Scientist: The target is a sesquiterpene synthase from lamiids, possibly just one domain of it: MLDRLLILEVASIESEWLRVTLHKWLDDEYCPEDTNIEISKVAANSYYKSLVEGETDIGDILLKMASELESISYQDSFHGAFSSANAAVNLIIQRIGQL

The starting minibinder is: NLSKEEKKERRRELILKMYYENLKYETQKKEKYQAVKAKGEEGEEAIKEVKEQIKELRKEYKEKFKELLEEFKELAAQ

A model of the two together, with the target as the first chain:
């Protein structure tokens, strides 16, 4: 019970960090777009689920995130599903390396 | 049927190929963005022009990426 509550709290903290950080990265890469808000939300939620499920394979995290990001329309965006998932994973890797 | 080790190696190869195709696409996309900026164009009209110019590039990338993703899914289903 306590170990599960700790996992959920860590997943929430890491997910929110990703949402904020990825949103800033996307806006900085070209320009602010409303789509970047949705990308960051979907990516963060996918990462949250992976952390709660105990997924440790970065490739599986990447491809699941990219799959879920396919639900977004990129017609008026510089970004895309795999590109955004790749950026998110790079940010995650950088964060882990700084710990 | 591939062994567990061979599936693991092929999986890594497919992820790397997907990464490489994405990197190629992102590089080409950035080049088109910089070319529009080099003409002194800025603001919403310049952004719109760049997005129009990358439409065909995006289509080609998505077709290549879809082929790799399908192979990855087939491998995972074994």
């Amino acid at each position: 019970m306590l170990d599960r509550l700790l996992i959920l709290e860590v997943a929430s903290i890491e997910s929110e960090w990703l949402r904020v950080t990825l949103h800033k990265w996307l806006d900085d890469e070209y320009c602010p777009e409303d789509t970047n808000i949705e990308i960051s939300k979907v990516a963060a939620n996918s990462y949250y689920k992976s952390l709660v499920e105990g997924e440790t394979d970065i490739g599986d995290i990447l491809l699941k995130m990219a799959s879920e990001l396919e639900s977004i329309s990129y017609q008026d965006s510089f970004h895309g599903a795999f590109s955004s998932a790749n950026a998110a994973v790079n940010l995650i890797i950088q964060r882990i390396g700084q710990l | 049927n591939l062994s567990k080790e061979e599936k693991k190696e092929r999986r890594r190869e497919l992820i790397l190929k997907m990464y490489y195709e994405n990197l190629k696409y992102e590089t080409q996309k950035k080049e088109k963005y910089q070319a529009v900026k080099a003409k002194g164009e800025e603001g919403e009209e310049a952004i719109k022009e760049v997005k129009e110019q990358i439409k065909e590039l995006r289509k080609e990338y998505k077709e290549k990426f879809k082929e790799l993703l399908e192979e990855f899914k087939e491998l995972a289903a074994q």

Colleague: Every structure and binding outcome here is a prediction from a modeled interface, not a measurement.

Scientist: What happens with R11H and M18W in the binder's first helix?

Colleague: The design is predicted to bind worse, so the start remains the incumbent. R11 forms salt bridges with target D57 and D60, and M18 rests against target F82. Histidine is shorter and mostly neutral, and tryptophan much bulkier, so either could be responsible. The variant has no reliable placement to inspect.

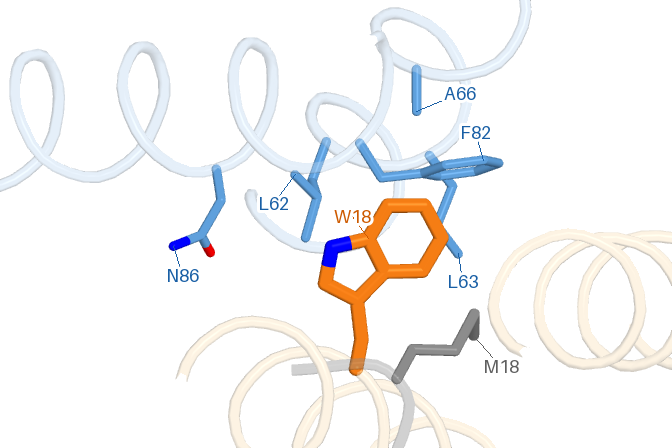
M18W near target L63, F82 and N86, with the old side chain gray, the new orange and target residues blue. The close-ups each come from a single predicted structure, whose polar contacts are dashed; the text follows the consensus of the predictions, so the two can differ.

Scientist: How about Y33W in the first helix and K51V in the second?

Colleague: Predicted affinity is lower, and both swaps are dropped. Y33 lies against target Y30 and F78. K51 pairs with target E33, hydrogen-bonds to the D76 backbone and runs along that loop. Valine lacks the reach and charge for this, though an uncertain pose leaves either swap suspect.

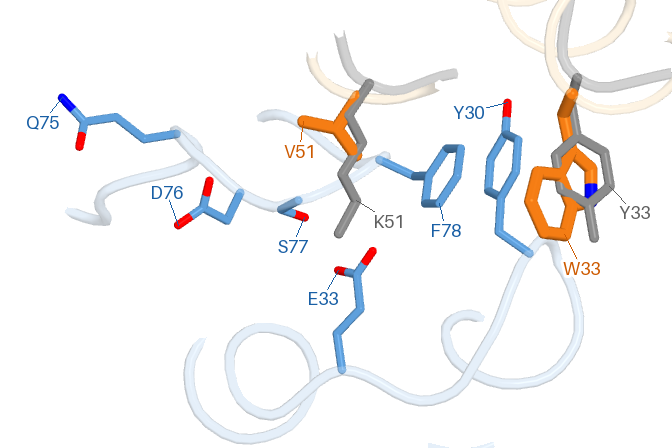
K51V and Y33W with target Y30, E33, D76 and F78.

Scientist: And Y25Q with K62A, again one in each helix?

Colleague: This design outperforms in silico and becomes the incumbent. Y25 only grazes target S83, and Q25, K62 and A62 make no lasting contact. Elsewhere, binder I54 gains contact with target F78 and R58 with target Y74, while hydrogen bonds to target S83 and K29's packing against target Y30 disappear. The binder may settle differently, but the contacts don't clearly explain the gain.

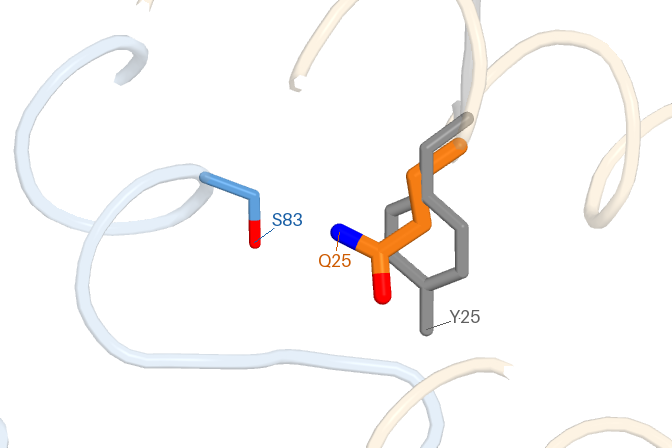
Y25Q beside target S83.

Scientist: What do K51Y and R58V do in the second helix?

Colleague: They are predicted to weaken binding greatly, so the incumbent stays. K51 loses the charge that pairs with target E33, and valine cannot replace R58's hydrogen bonds to the backbone of target Y74, Q75 and S77. Losing both polar anchors may explain why no dependable pose emerges.

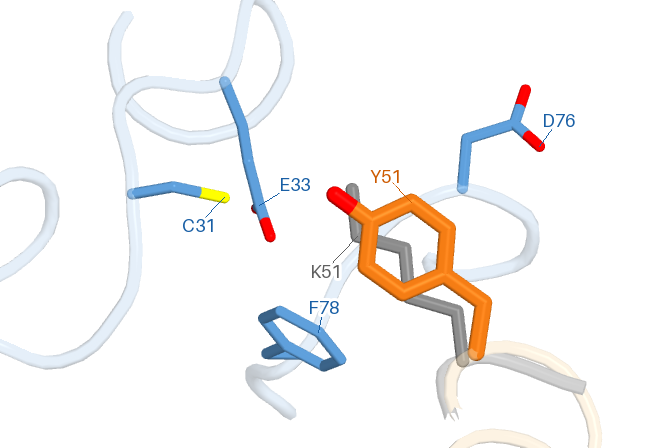
K51Y among target C31, E33, D76 and F78.

Scientist: Suppose the helices take I15V and F65L?

Colleague: That is computed to be unfavorable, and neither is kept. I15 touches target L63, whereas V15 meets target G59 instead. L65 retains F65's contact with target F82, and binder E26 regains a hydrogen bond to target S83. The smaller side chains plausibly fill this hydrophobic surface less well.

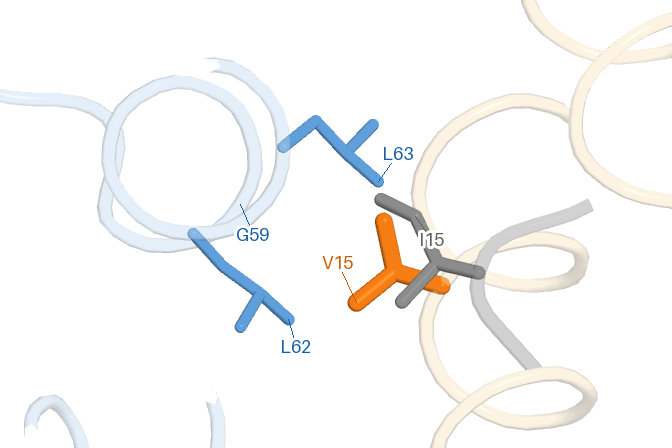
I15V near target G59, L62 and L63.

Scientist: What about R11M and N22Y in the first helix?

Colleague: The design underperforms badly in silico and is set aside, its placement unresolved. Methionine cannot form R11's salt bridges to target D57 and D60. N22 fits against target F82 and S83, where a tyrosine ring might be crowded. Their effects can't be separated.

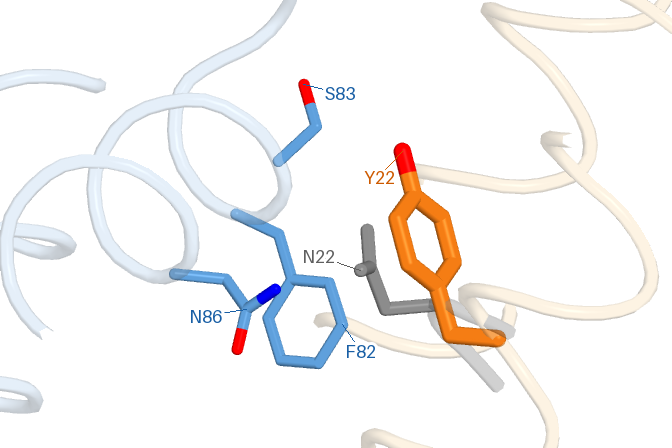
N22Y facing target F82, S83 and N86.

Scientist: How do N1G, at the binder's tip, and R58K fare?

Colleague: Predicted affinity is higher, making this the incumbent. Neither N1 nor G1 holds onto the target. Like arginine, K58 hydrogen-bonds to the backbone of target Y74 and S77, but it trades Q75 for H79. Binder Y19 also gains a hydrogen bond to target N86. Lysine is the likelier cause, though this pair doesn't isolate it.

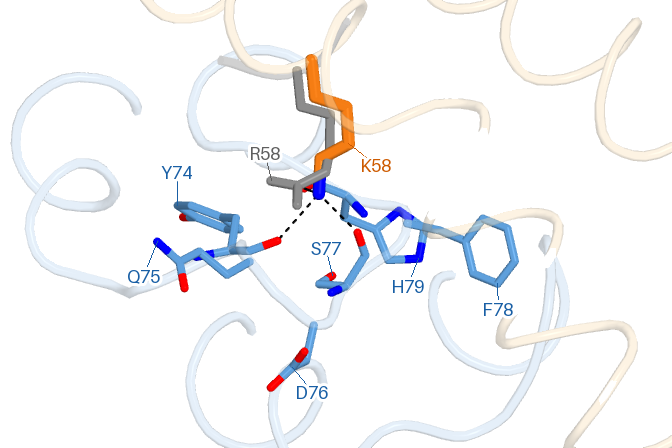
R58K at the target loop from Y74 to H79.

Scientist: Then what does K58R do alone?

Colleague: It is predicted to bind worse, so lysine stays. R58 bonds to the backbone of target Y74 and Q75, giving up S77 and H79, and binder Y19 loses its hold on target N86. Since the charge is unchanged, I infer that lysine's compact tip fits the loop's carbonyl oxygens better than arginine's broad, flat one.

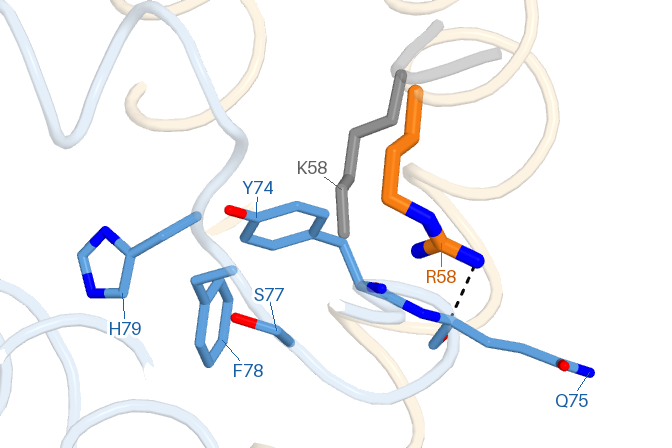
K58R with target Y74, Q75, S77 and H79.

Scientist: What comes of Y19I in the first helix?

Colleague: Predicted binding is essentially unchanged, and the incumbent stands. Y19 leans on target N86 and hydrogen-bonds to it, while isoleucine only brushes N86 and F82. Tyrosine's contacts apparently add little overall.

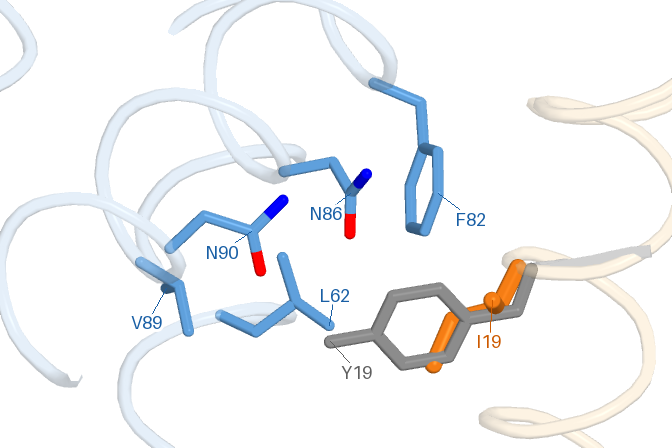
Y19I near target F82 and N86.

Scientist: And K29G, farther along that helix?

Colleague: It is computed to be strongly unfavorable, so K29 is retained. Lysine hydrogen-bonds to the backbone of target F78, while glycine merely skims target Y30. Binder Y33 gains a bond to the Y30 backbone, but binder I15 and L69 lose target L63 and A66, and the bond to target N86 goes too. Glycine removes an anchor and may also loosen the helix, which could explain those distant losses.

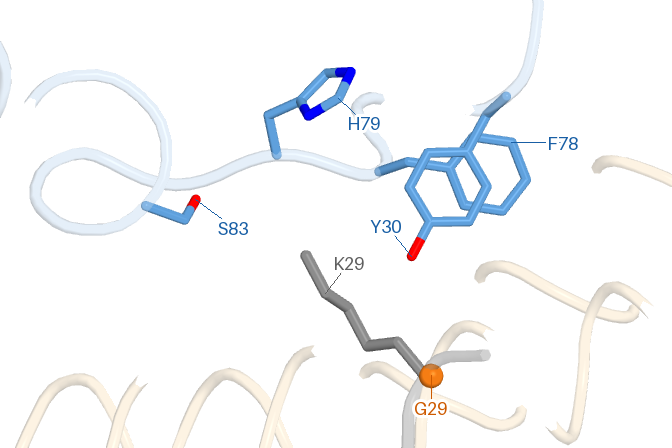
K29G beside target Y30, F78 and H79.

Scientist: How does E26F in the first helix do with K51A?

Colleague: Predicted affinity is far lower, and the incumbent holds. E26 sits near the like-charged target E29, so removing its charge could help in principle. Alanine, however, gives up K51's salt bridge to target E33 and its grip on the loop from D76 to F78. Without a trustworthy pose, I can't exclude trouble from the phenylalanine either.

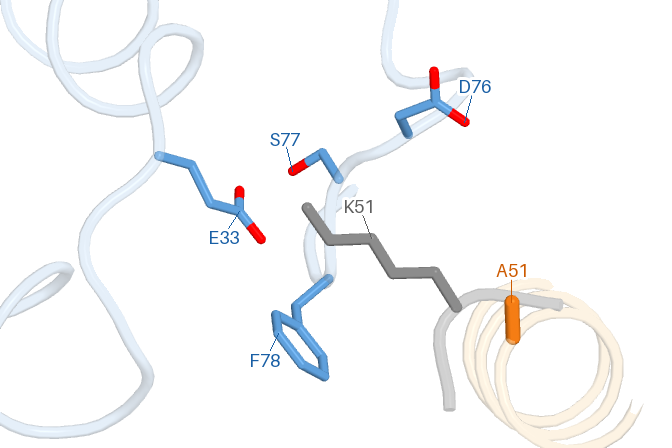
K51A with target E33, D76, S77 and F78.

Scientist: What about R11N with K58Q?

Colleague: This design is predicted to bind much worse and is discarded, with no settled docking. Both new side chains can hydrogen-bond, but neither carries the positive charge that R11 offers target D57 and D60, or that K58 offers the target loop's backbone. Polarity alone seems insufficient at one or both sites.

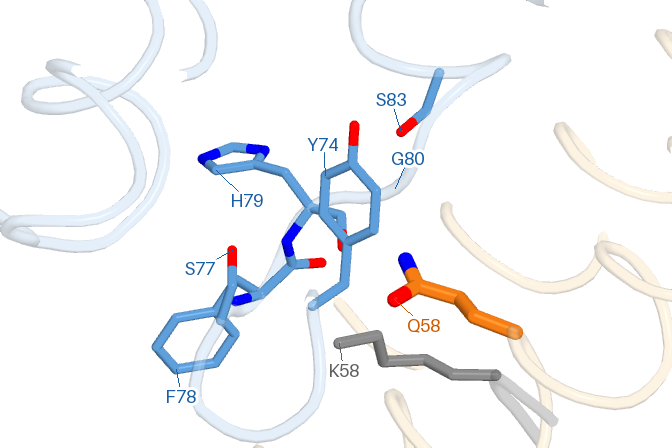
K58Q, laid onto the earlier design's pose, near target Y74, S77 and H79.

Scientist: And K58R with F72Y, both in the second helix?

Colleague: Together they are predicted to weaken binding sharply, so neither is adopted. R58 bonds to the backbone of target Y74 and S77 but again misses H79. Y72 keeps F72's contact with target L63 and adds a hydrogen bond to target D60, while binder I47 and L69 lose target C31 and A66. Arginine is unfavorable alone and probably contributes, but may not explain the whole drop.

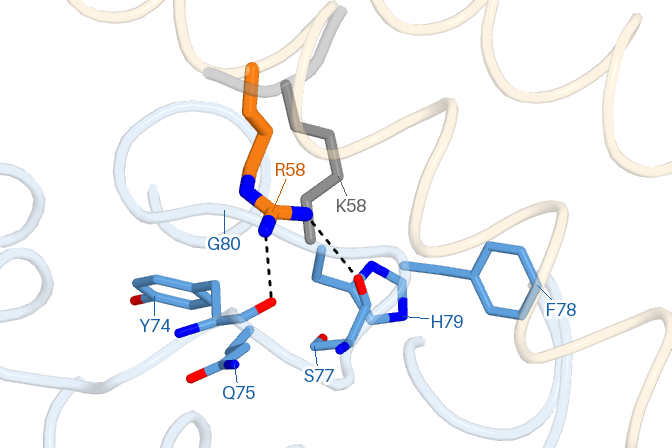
K58R against target Y74, S77 and H79.

Scientist: Where do K29R and K51Q lead?

Colleague: To much lower predicted affinity and an uncertain pose, leaving the incumbent in place. Arginine keeps the charge but reshapes the tip that K29 presents to the backbone of target F78. Glutamine cannot reproduce K51's salt bridge with target E33. Either change could unseat the binder.

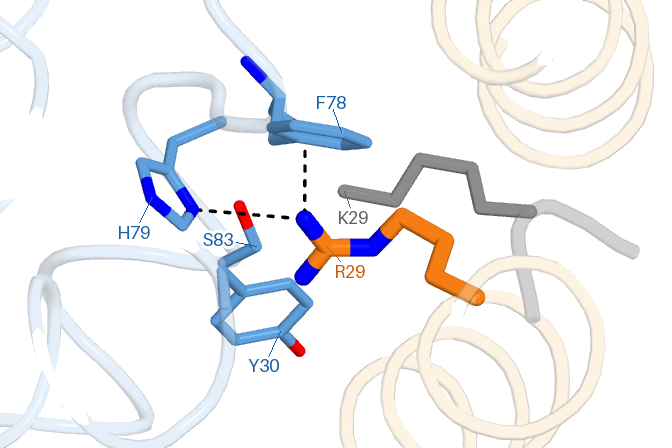
K29R near target Y30, F78 and H79.

Scientist: What if the swaps are K29Y and K58H?

Colleague: The design underperforms severely in silico and isn't carried forward. Both lysines donate hydrogen bonds to the backbone of the target loop from Y74 to H79. Stiff, largely uncharged rings probably cannot reach it the same way, although the new arrangement is too uncertain to confirm that.

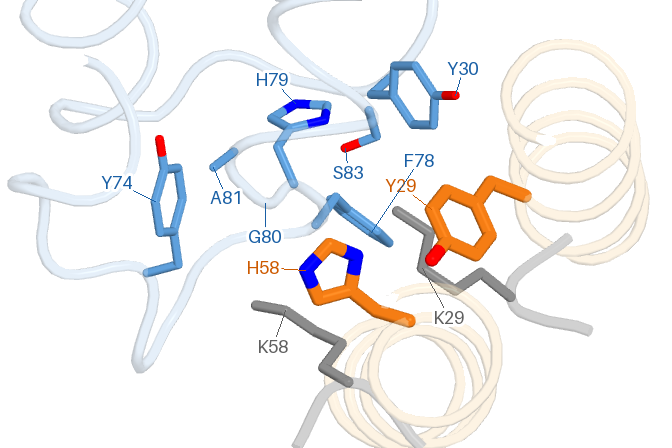
K58H and K29Y around target Y30, Y74, F78 and H79.

Scientist: What does Y19K do?

Colleague: It is predicted to strengthen binding, and the design becomes the incumbent. K19 keeps tyrosine's hydrogen bond to target N86 and adds packing against target F82. Its flexible carbon chain seems able to lie along the ring while its amine reaches N86, a combination neither tyrosine nor isoleucine achieves.

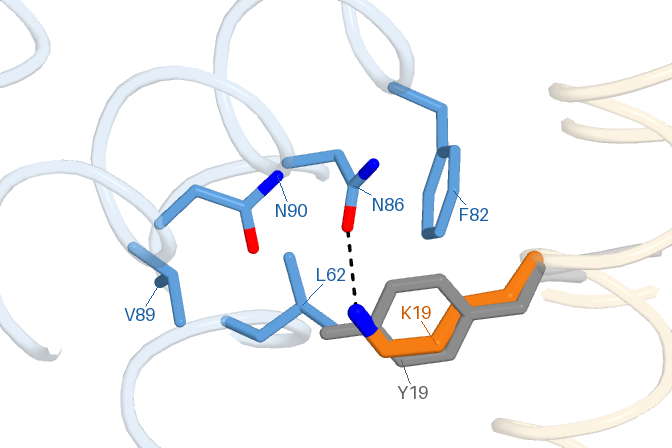
Y19K with target F82, N86 and N90.

Scientist: How about M18L with F72Y?

Colleague: The pair is computed to be about neutral, so the incumbent is kept. M18 touches target L63 and F82, whereas leucine reaches only F82. Y72 stays against L63 and hydrogen-bonds to target D60. A loss and a gain may cancel, or both may matter little.

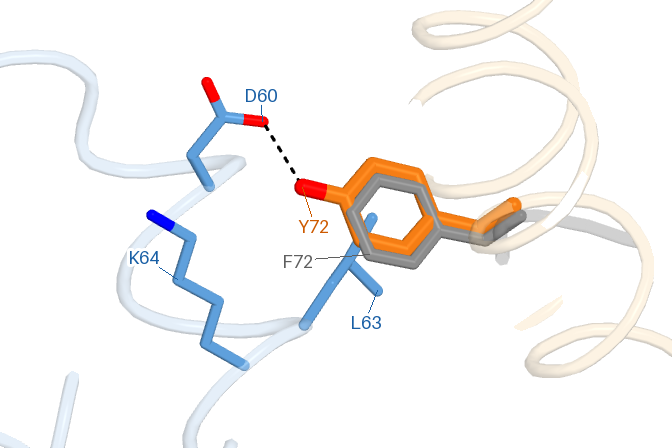
F72Y near target D60, L63 and K64.

Scientist: Which design is best overall?

Colleague: The one carrying N1G, Y19K, Y25Q, R58K and K62A, which has a confidently modeled interface and is predicted to bind far better than the start: GLSKEEKKERRRELILKMKYENLKQETQKKEKYQAVKAKGEEGEEAIKEVKEQIKELKKEYAEKFKELLEEFKELAAQ

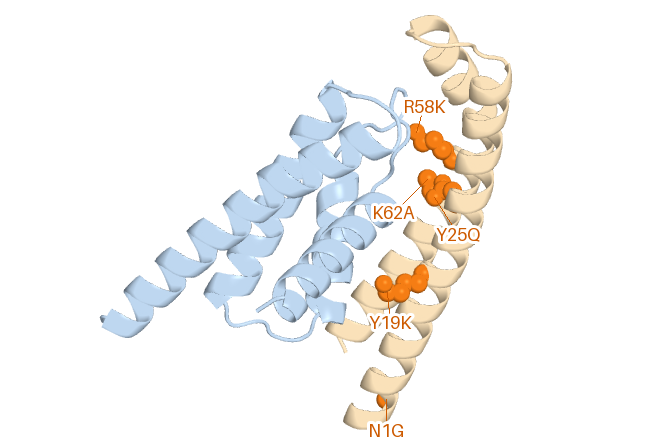
The final complex, with the target pale blue, the binder pale orange and side chains that differ from the start as orange spheres.

Scientist: So what does this target want from a binder?

Colleague: The predictions favor long, positive side chains around hydrophobic contacts. Binder K29, K51 and K58 hydrogen-bond to the backbone of the target loop from Y74 to H79, and K19 bridges target F82 and N86. Binder R11 pairs with target D57 and D60, K30 with target E29, and K51 with target E33.

Hydrophobic side chains supply the packing: binder Y33, I47, V50 and I54 around target F78, M18 and F65 against target F82, and I15, M18 and F72 against target L63.

Single swaps support lysine over tyrosine at binder position 19, over glycine at 29 and over arginine at 58. The predictions also discourage removing the charge at 11 or 51, or shrinking 15 and 65 together, though that evidence comes only from paired swaps.